# Tuning a nanobody against a T9SS sorting-domain protein

The starting design is a 115-residue nanobody, modelled against a T9SS type A sorting domain-containing protein from Lutibacter sp., possibly just one domain of it. All structures and effects here come from computation, not experiment.

Target sequence: RNFDKNQNLPLGLKTAQDGLINIKIDSLANIDNNLKLYVKDSLTGETYSLKDNPFEMNLAAGDYNNRFSIVFQPRLKTPDEITLKEGFNVASSTSNQIVLNKTIDTQILGIYVYNTLGQVILVQTNNLEDRTITIPINATTGVYILRINTTNGLVSKKIFIE

Starting nanobody: QVQLVESGGALVQPGGSLRLSCAASGFTFSSNVLRWYRQAPGKEREWVAGMIWDDGDTSYEDSVKGRFTISRDDARNTVYLQMNSLKPEDTAVYYCNVEKYFDYWGQGTQVTVSS

In silico complex, binder last:
Amino acid sequence: RNFDKNQNLPLGLKTAQDGLINIKIDSLANIDNNLKLYVKDSLTGETYSLKDNPFEMNLAAGDYNNRFSIVFQPRLKTPDEITLKEGFNVASSTSNQIVLNKTIDTQILGIYVYNTLGQVILVQTNNLEDRTITIPINATTGVYILRINTTNGLVSKKIFIE
Amino acid sequence: QVQLVESGGALVQPGGSLRLSCAASGFTFSSNVLRWYRQAPGKEREWVAGMIWDDGDTSYEDSVKGRFTISRDDARNTVYLQMNSLKPEDTAVYYCNVEKYFDYWGQGTQVTVSS
Repeated sequence: RNFDKNQNLPLGLKTAQDGLINIKIDSLANIDNNLKLYVKDSLTGETYSLKDNPFEMNLAAGDYNNRFSIVFQPRLKTPDEITLKEGFNVASSTSNQIVLNKTIDTQILGIYVYNTLGQVILVQTNNLEDRTITIPINATTGVYILRINTTNGLVSKKIFIE
Repeated sequence: QVQLVESGGALVQPGGSLRLSCAASGFTFSSNVLRWYRQAPGKEREWVAGMIWDDGDTSYEDSVKGRFTISRDDARNTVYLQMNSLKPEDTAVYYCNVEKYFDYWGQGTQVTVSS
């Protein structure tokens, strides 16, 4: 069973006095060393990497049961912050699978793969909600065009299937 | 079908007050986090205020603390941003955001603070 990077692990926090809080990673066990951890502040939507530094914030005294969580991906960027093309990255492409990462806050309507003759060899319109999208394919080694249709426009990427 | 509709933007003199509204349709705000952002011409969007609906926790960007207040009306499924002691620097398009739904792409509501 695969680890779900979309998990959101709520943090309950209670402070008796105003002051600085500190959240850091003490140790990792039974976890991929490449796993990225972030504190998310729900009030701002910002994410803060825990890899190199602890998270620190001054808080008034109180109970913070719904504000902070641990997440495994940074926040999505808006179309104002990055271009549509920058917001999609092909993580791997093999004869049986393409893995696509989304870092931009947009809805994918469809994914299309074309060979160099312009023929459509794959259309995927389901299972497009996640930030990591798995595209099952059956293709020979070579150059292909990946076309991503989104609510913010179209992206084309040239890919090499190994 | 989920929609967020901002309203209440206007031209106002420095020192004036204005209340913005964000009405939701197709869902309720319960169990959600509400945020207000603003974007001035030629600048990136910046966070202004946020509220956790269920417990009422709020936070504000430093430059608006004490002048802006976020509030809610459960019966109308609406969130408000009360803006007092308005300054020319508050001139921007103001956007309402809910985390578990995609980005709000509407025009927002224009606030202009000018004498």

Residues are numbered sequentially along each chain, without an antibody numbering scheme. Target residues are labelled as such, and all others belong to the nanobody.

The nanobody sits against a loop formed by target S42, L43 and T44. In CDR1, V33 rests on target S42, while R35 hydrogen-bonds to the loop's backbone, as do framework residues Y37 and W47. In CDR2, I52 lies against target L43, N66 and R67, and D55 hydrogen-bonds to target N66. In CDR3, E99 forms a salt bridge with target K40, and D103 lies beside target D105.

Each trial mutates the best design so far, called the template, and is compared with it.

## CDR2 and CDR3

Q: Is the G50M+I52Y variant predicted to bind more tightly than the template?

A: No, less tightly. In the template, G50 grazes target L43 and I52 nestles against target L43, N66 and R67. The variant has no reliable pose. Two larger side chains may crowd this patch, but the trial cannot separate their effects.

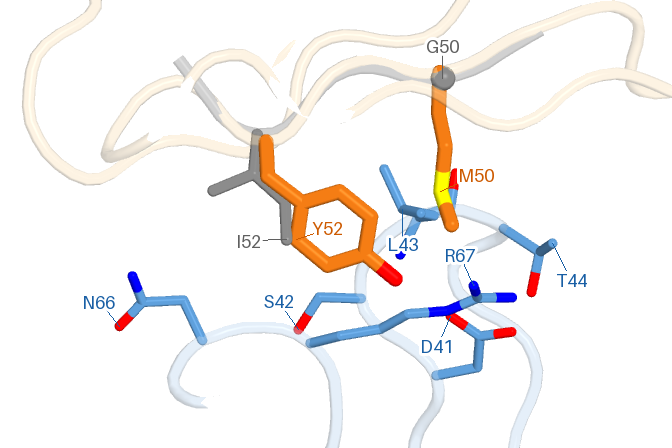
G50M+I52Y overlaid on the earlier pose near target L43, N66 and R67, with old side chains gray, new ones orange and target residues blue. Dashes in these pictures mark polar contacts in a single prediction; a bond that most other predictions lack is treated as absent in the text.

Q: Assume T58L is introduced. Is binding predicted to drop?

A: No, it is predicted to stay level. Threonine at this CDR2 position only brushes target L43, and leucine does the same. The extra hydrophobic surface apparently finds little to cover, and the template stays as it is.

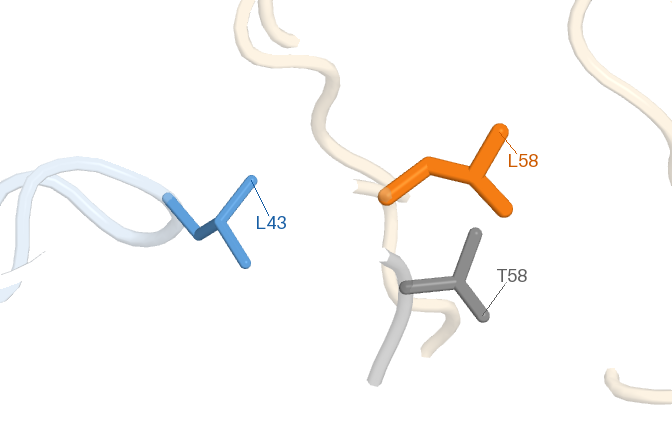
T58L beside target L43.

Q: Is F102W worth pursuing for binding?

A: Not for binding, which is predicted to be about unchanged. F102 in CDR3 has no consistent contact with the target, whereas tryptophan reaches target Q107 and E129. Laying a ring against these polar side chains seems to earn little, and the mutation is not kept.

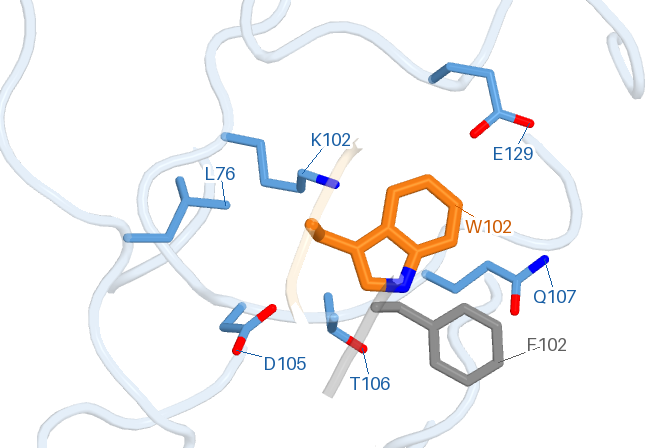
F102W near target Q107 and E129, with the old binder overlaid on the new pose.

Q: Does predicted binding get worse or better with T58L+D103S?

A: Much better, most likely. L58 still only skims target L43. At position 103, an aspartate pressed against the like charge of target D105 gives way to a serine that hydrogen-bonds to it.

Since T58L alone made no difference, the gain probably comes from trading that repulsion for a hydrogen bond. Both mutations enter the template.

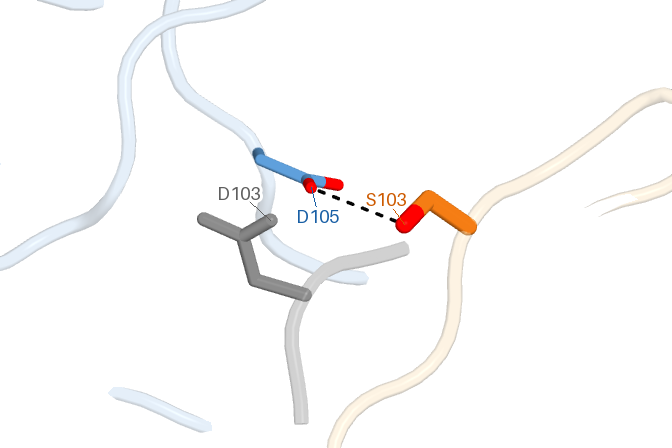
D103S beside target D105, with the old binder overlaid on the new pose.

## CDR1 and its neighboring loops

Q: Any binding benefit from R35H+D57E?

A: None. The pair is predicted to be a major liability. In the template, R35 hydrogen-bonds to the backbone of target S42 and L43 and leans on target T44, despite the nearby positive charge of target K40. D57 in CDR2 lies at the fringe of target L43, Y64 and R67.

The variant cannot be placed with confidence. Histidine may be too short to replace arginine's bonds, though this trial alone cannot assign blame.

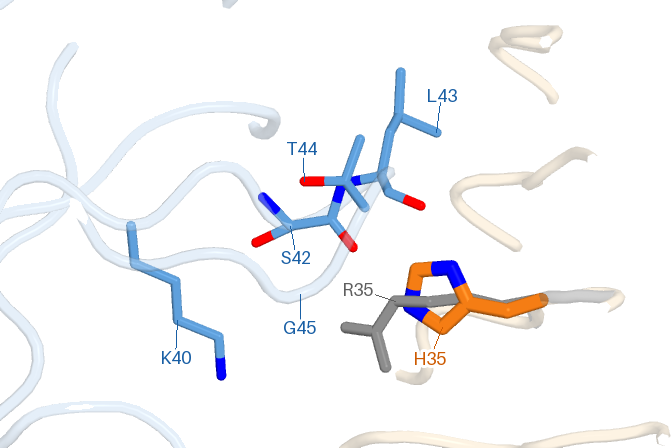
R35H overlaid on the earlier pose near target K40, S42, L43 and T44.

Q: Is V33L an upgrade?

A: No, it is a large predicted downgrade. Leucine rests on target S42 just as valine does, and R35 even gains a contact with target G45. The contacts do not explain the loss, although the longer side chain may fit less comfortably against the loop.

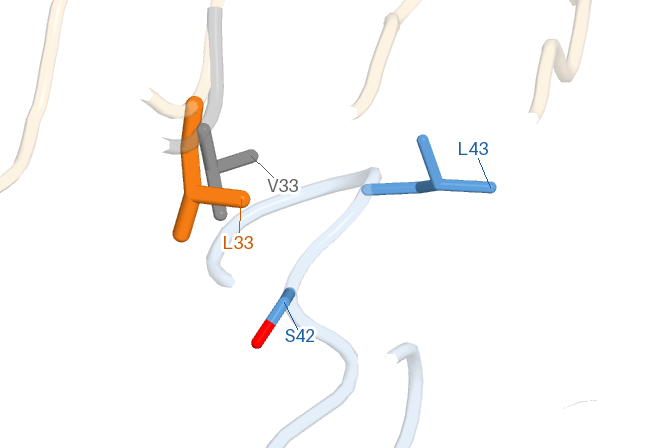
V33L next to target S42 and L43.

Q: Does M51F bind more tightly than the template in the model?

A: No, about as tightly. Methionine and phenylalanine both make only glancing contact with target L43. This CDR2 position seems to contribute little to the interface, so M51 stays.

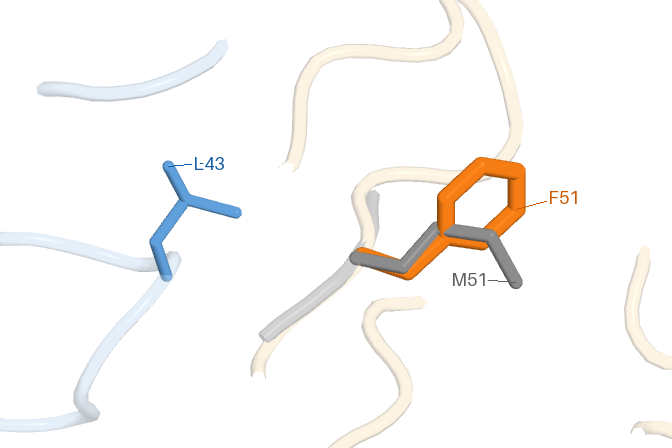
M51F near target L43.

Q: Suppose F102Y+S103D is introduced. Is binding predicted to drop?

A: Yes, and steeply. The ring at position 102 moves from target E129, which it touches in the current template, to target Q107. Position 103 loses its hydrogen bond and again puts a negative charge beside target D105. A new hydrogen bond from Q39 to target D80 does not make up the difference.

The restored repulsion is the likelier cause, given the earlier gain with serine, though F102Y is not tested alone.

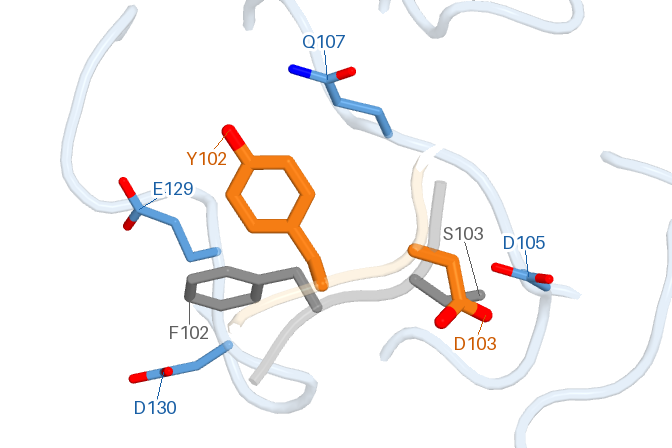
F102Y+S103D among target D105, Q107, E129 and D130.

## Around target L43

Q: Is the I52E variant worth pursuing for binding?

A: No, it is predicted to bind far worse. Isoleucine fits against target L43, N66 and R67, while glutamate only grazes target S42, L43 and N66. The whole pose shifts, costing R45 its backbone hydrogen bond to target D80 and F102 its contact with target E129.

Glutamate forms no salt bridge with target R67, which suggests that this spot needs nonpolar contact more than a complementary charge.

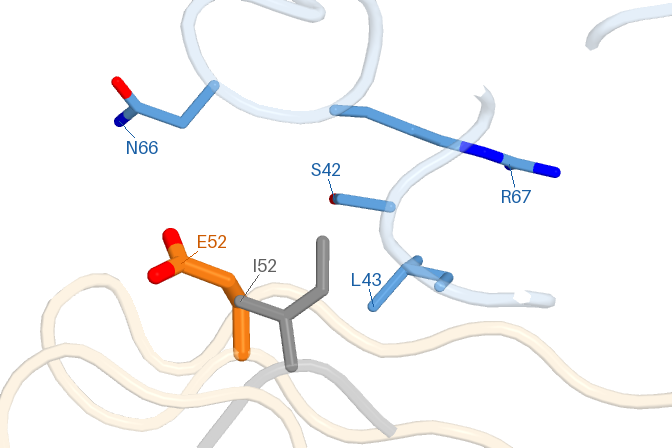
I52E near target S42, L43, N66 and R67.

Q: Does modelled binding get worse or better with I52T?

A: Worse, most likely. Threonine keeps the contact with target L43 but loses those with target N66 and R67. It branches like isoleucine, yet it is shorter and more polar, and probably cannot span the patch.

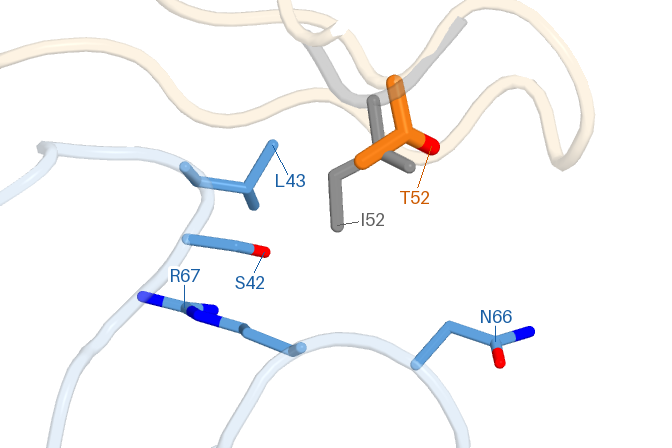
I52T with target L43, N66 and R67.

Q: Any binding benefit from R35N?

A: None, and the predicted cost is large. The model finds no dependable pose once R35 is replaced. Asparagine removes the like charge near target K40 and can donate hydrogen bonds, but it probably falls short of the backbone of target S42 and L43, which arginine reaches.

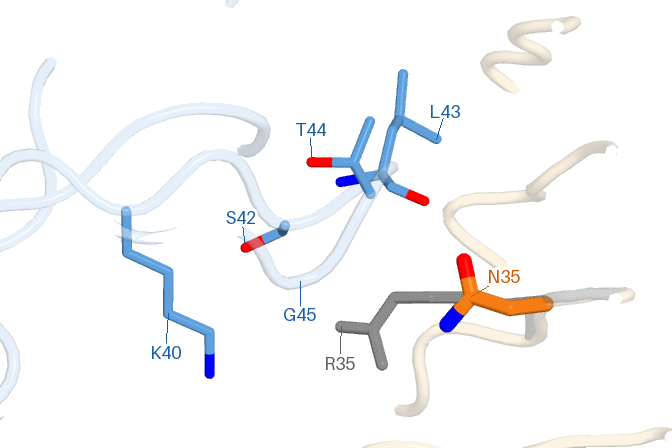
R35N overlaid on the earlier pose near target K40, S42, L43 and T44.

Q: Is D57E an upgrade?

A: Yes, a predicted upgrade. Aspartate only skirts target L43, Y64 and R67. Glutamate, one methylene longer, settles against all three and forms a salt bridge with target R67. The added reach is the likely reason, and D57E joins the template.

This result also points to R35H as the source of the loss in the earlier R35H+D57E trial.

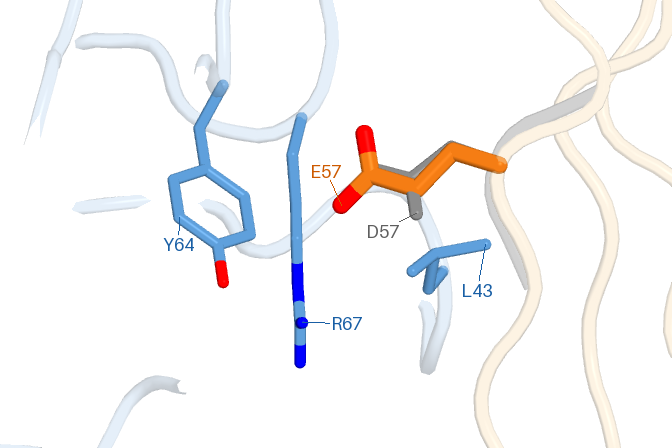
D57E with target L43, Y64 and R67.

Q: Is I52L expected to bind more tightly than the template?

A: No, just about as tightly. Leucine keeps isoleucine's contacts with target L43, N66 and R67. Taken with the glutamate and threonine results, this suggests that size and hydrophobicity matter more here than exact branching. The template keeps I52.

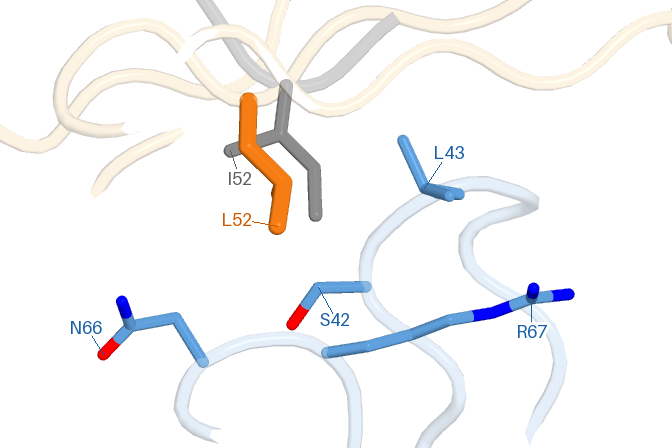
I52L against target L43, N66 and R67.

Q: Assume G50H is introduced. Is binding predicted to drop?

A: Yes, sharply. Glycine sits just within reach of target L43, and with histidine in its place the complex has no trustworthy pose. A ring may take up room that the target loop needs, which would also fit the earlier loss with G50M+I52Y.

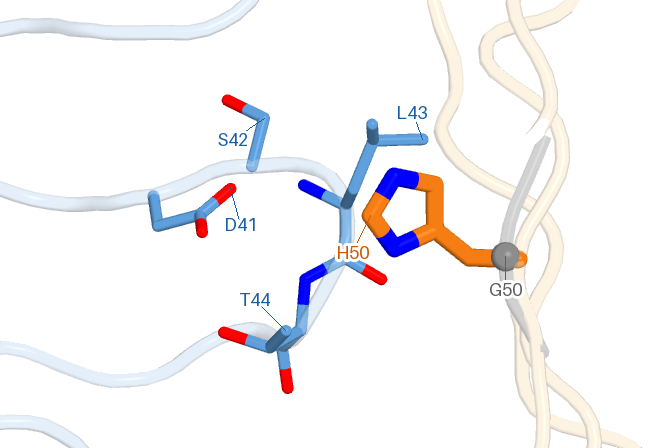
G50H overlaid on the earlier pose near target S42, L43 and T44.

Q: Is S59L worth pursuing for binding?

A: Yes, it is predicted to bind better. Serine at this CDR2 position makes only faint contact with target L43 and R67, while leucine sits firmly against target L43. Elsewhere, R35 gains a contact with target G45 but loses its hydrogen bond to the backbone of target L43, and E57 loses its salt bridge with target R67.

The leucine-to-leucine hydrophobic contact plausibly outweighs those losses. S59L goes into the template.

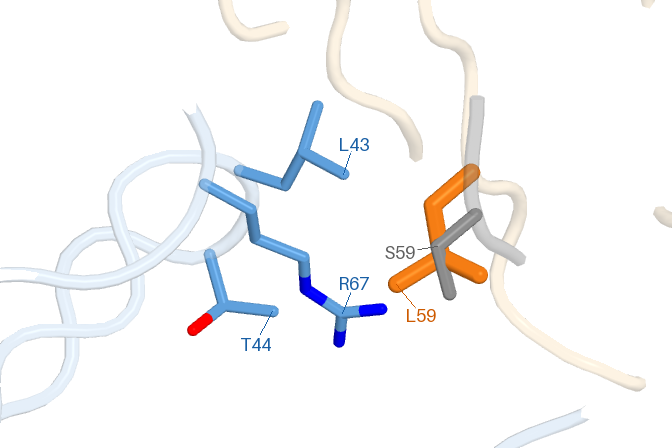
S59L near target L43, T44 and R67.

## Across the CDRs

Q: Does predicted binding get worse or better with D55N+F102Y?

A: Most likely neither. N55 keeps the hydrogen bond to target N66, though it lies less snugly there than aspartate. Y102 retains phenylalanine's contacts with target E129 and D130 and adds a hydrogen bond to the latter, while E57 slips off target R67.

Small gains and losses may cancel, and neither mutation is kept. Tyrosine being tolerated here strengthens the case that S103D drove the loss with F102Y+S103D.

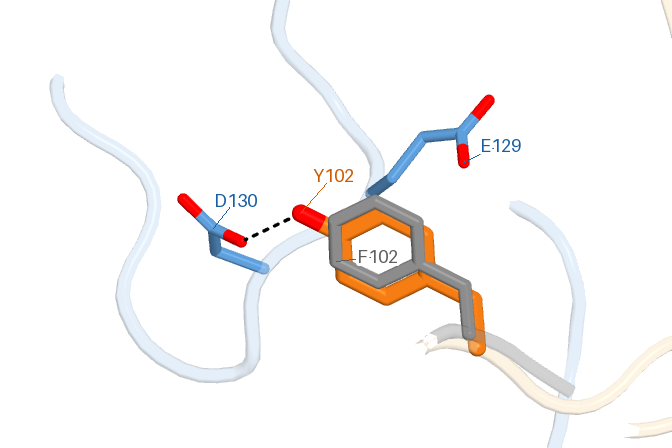
F102Y beside target E129 and D130.

Q: Any binding benefit from G50Q?

A: None. It is a serious predicted liability. Glycine's light touch on target L43 gives way to a complex that cannot be modelled with confidence. Glutamine is more flexible than histidine yet fares similarly, so the likely problem is simply a lack of space.

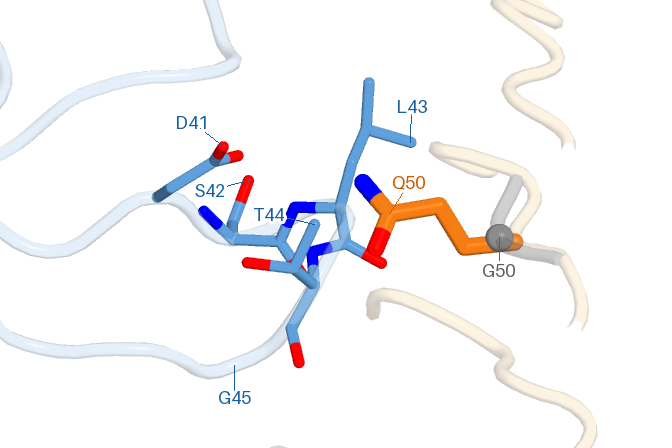
G50Q overlaid on the earlier pose near target S42, L43, T44 and G45.

Q: Is R35S+Y104T an upgrade?

A: No, the prediction is a steep downgrade. In the template, R35 hydrogen-bonds to the backbone of target S42 and lies along target T44 and G45, while Y104 in CDR3 rests on target Q107. With both shortened, no convincing pose emerges.

Losing arginine may be enough to explain this, as with R35N, so the effect of Y104T remains unknown.

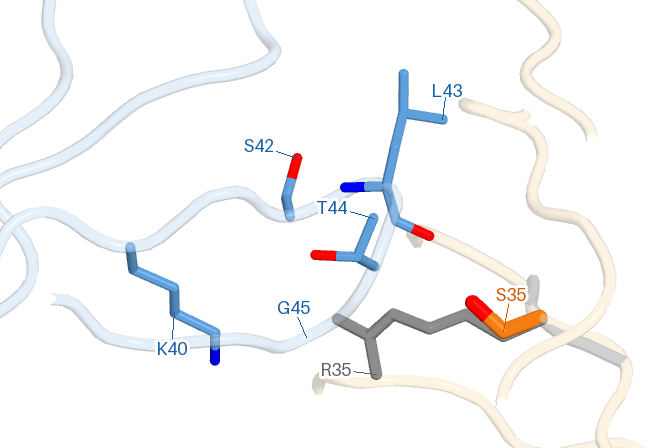
R35S overlaid on the earlier pose near target S42, T44 and G45.

## The whole interface

The best design overall carries D57E+T58L+S59L+D103S. It is predicted to bind far better than the starting nanobody, and its modelled interface is moderately confident.

Final nanobody: QVQLVESGGALVQPGGSLRLSCAASGFTFSSNVLRWYRQAPGKEREWVAGMIWDDGELLYEDSVKGRFTISRDDARNTVYLQMNSLKPEDTAVYYCNVEKYFSYWGQGTQVTVSS

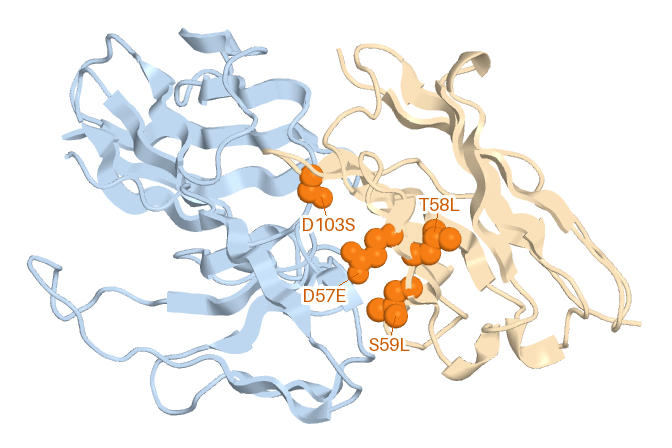
The final complex, with the target pale blue, the binder pale orange and the side chains of D57E, T58L, S59L and D103S as orange spheres.

## What this target wants

At the loop from target S42 to T44, the predictions favor hydrogen bonds to the backbone, supplied by R35, Y37 and W47. Every variant lacking R35 fares much worse, so its length and hydrogen-bond donors seem worth the proximity to target K40, which pairs with E99. Nearby, valine is preferred to leucine at position 33.

Around target L43, the predictions favor medium-sized hydrophobic side chains: isoleucine or leucine at 52, and leucine at 59. Position 50 does best as glycine, apparently leaving room for the loop. At 57, glutamate reaches target L43 and R67 better than aspartate does, although its salt bridge does not persist in the final design.

Beside target D105, they favor a small, neutral hydrogen-bond donor, serine, at position 103. The substitutions tried at 51, 55, 58 and 102 appear to matter little.

The changes to avoid, going by these predictions, are a shorter side chain at 35, added bulk at 33 or 50, a small polar or acidic residue at 52, and a negative charge at 103.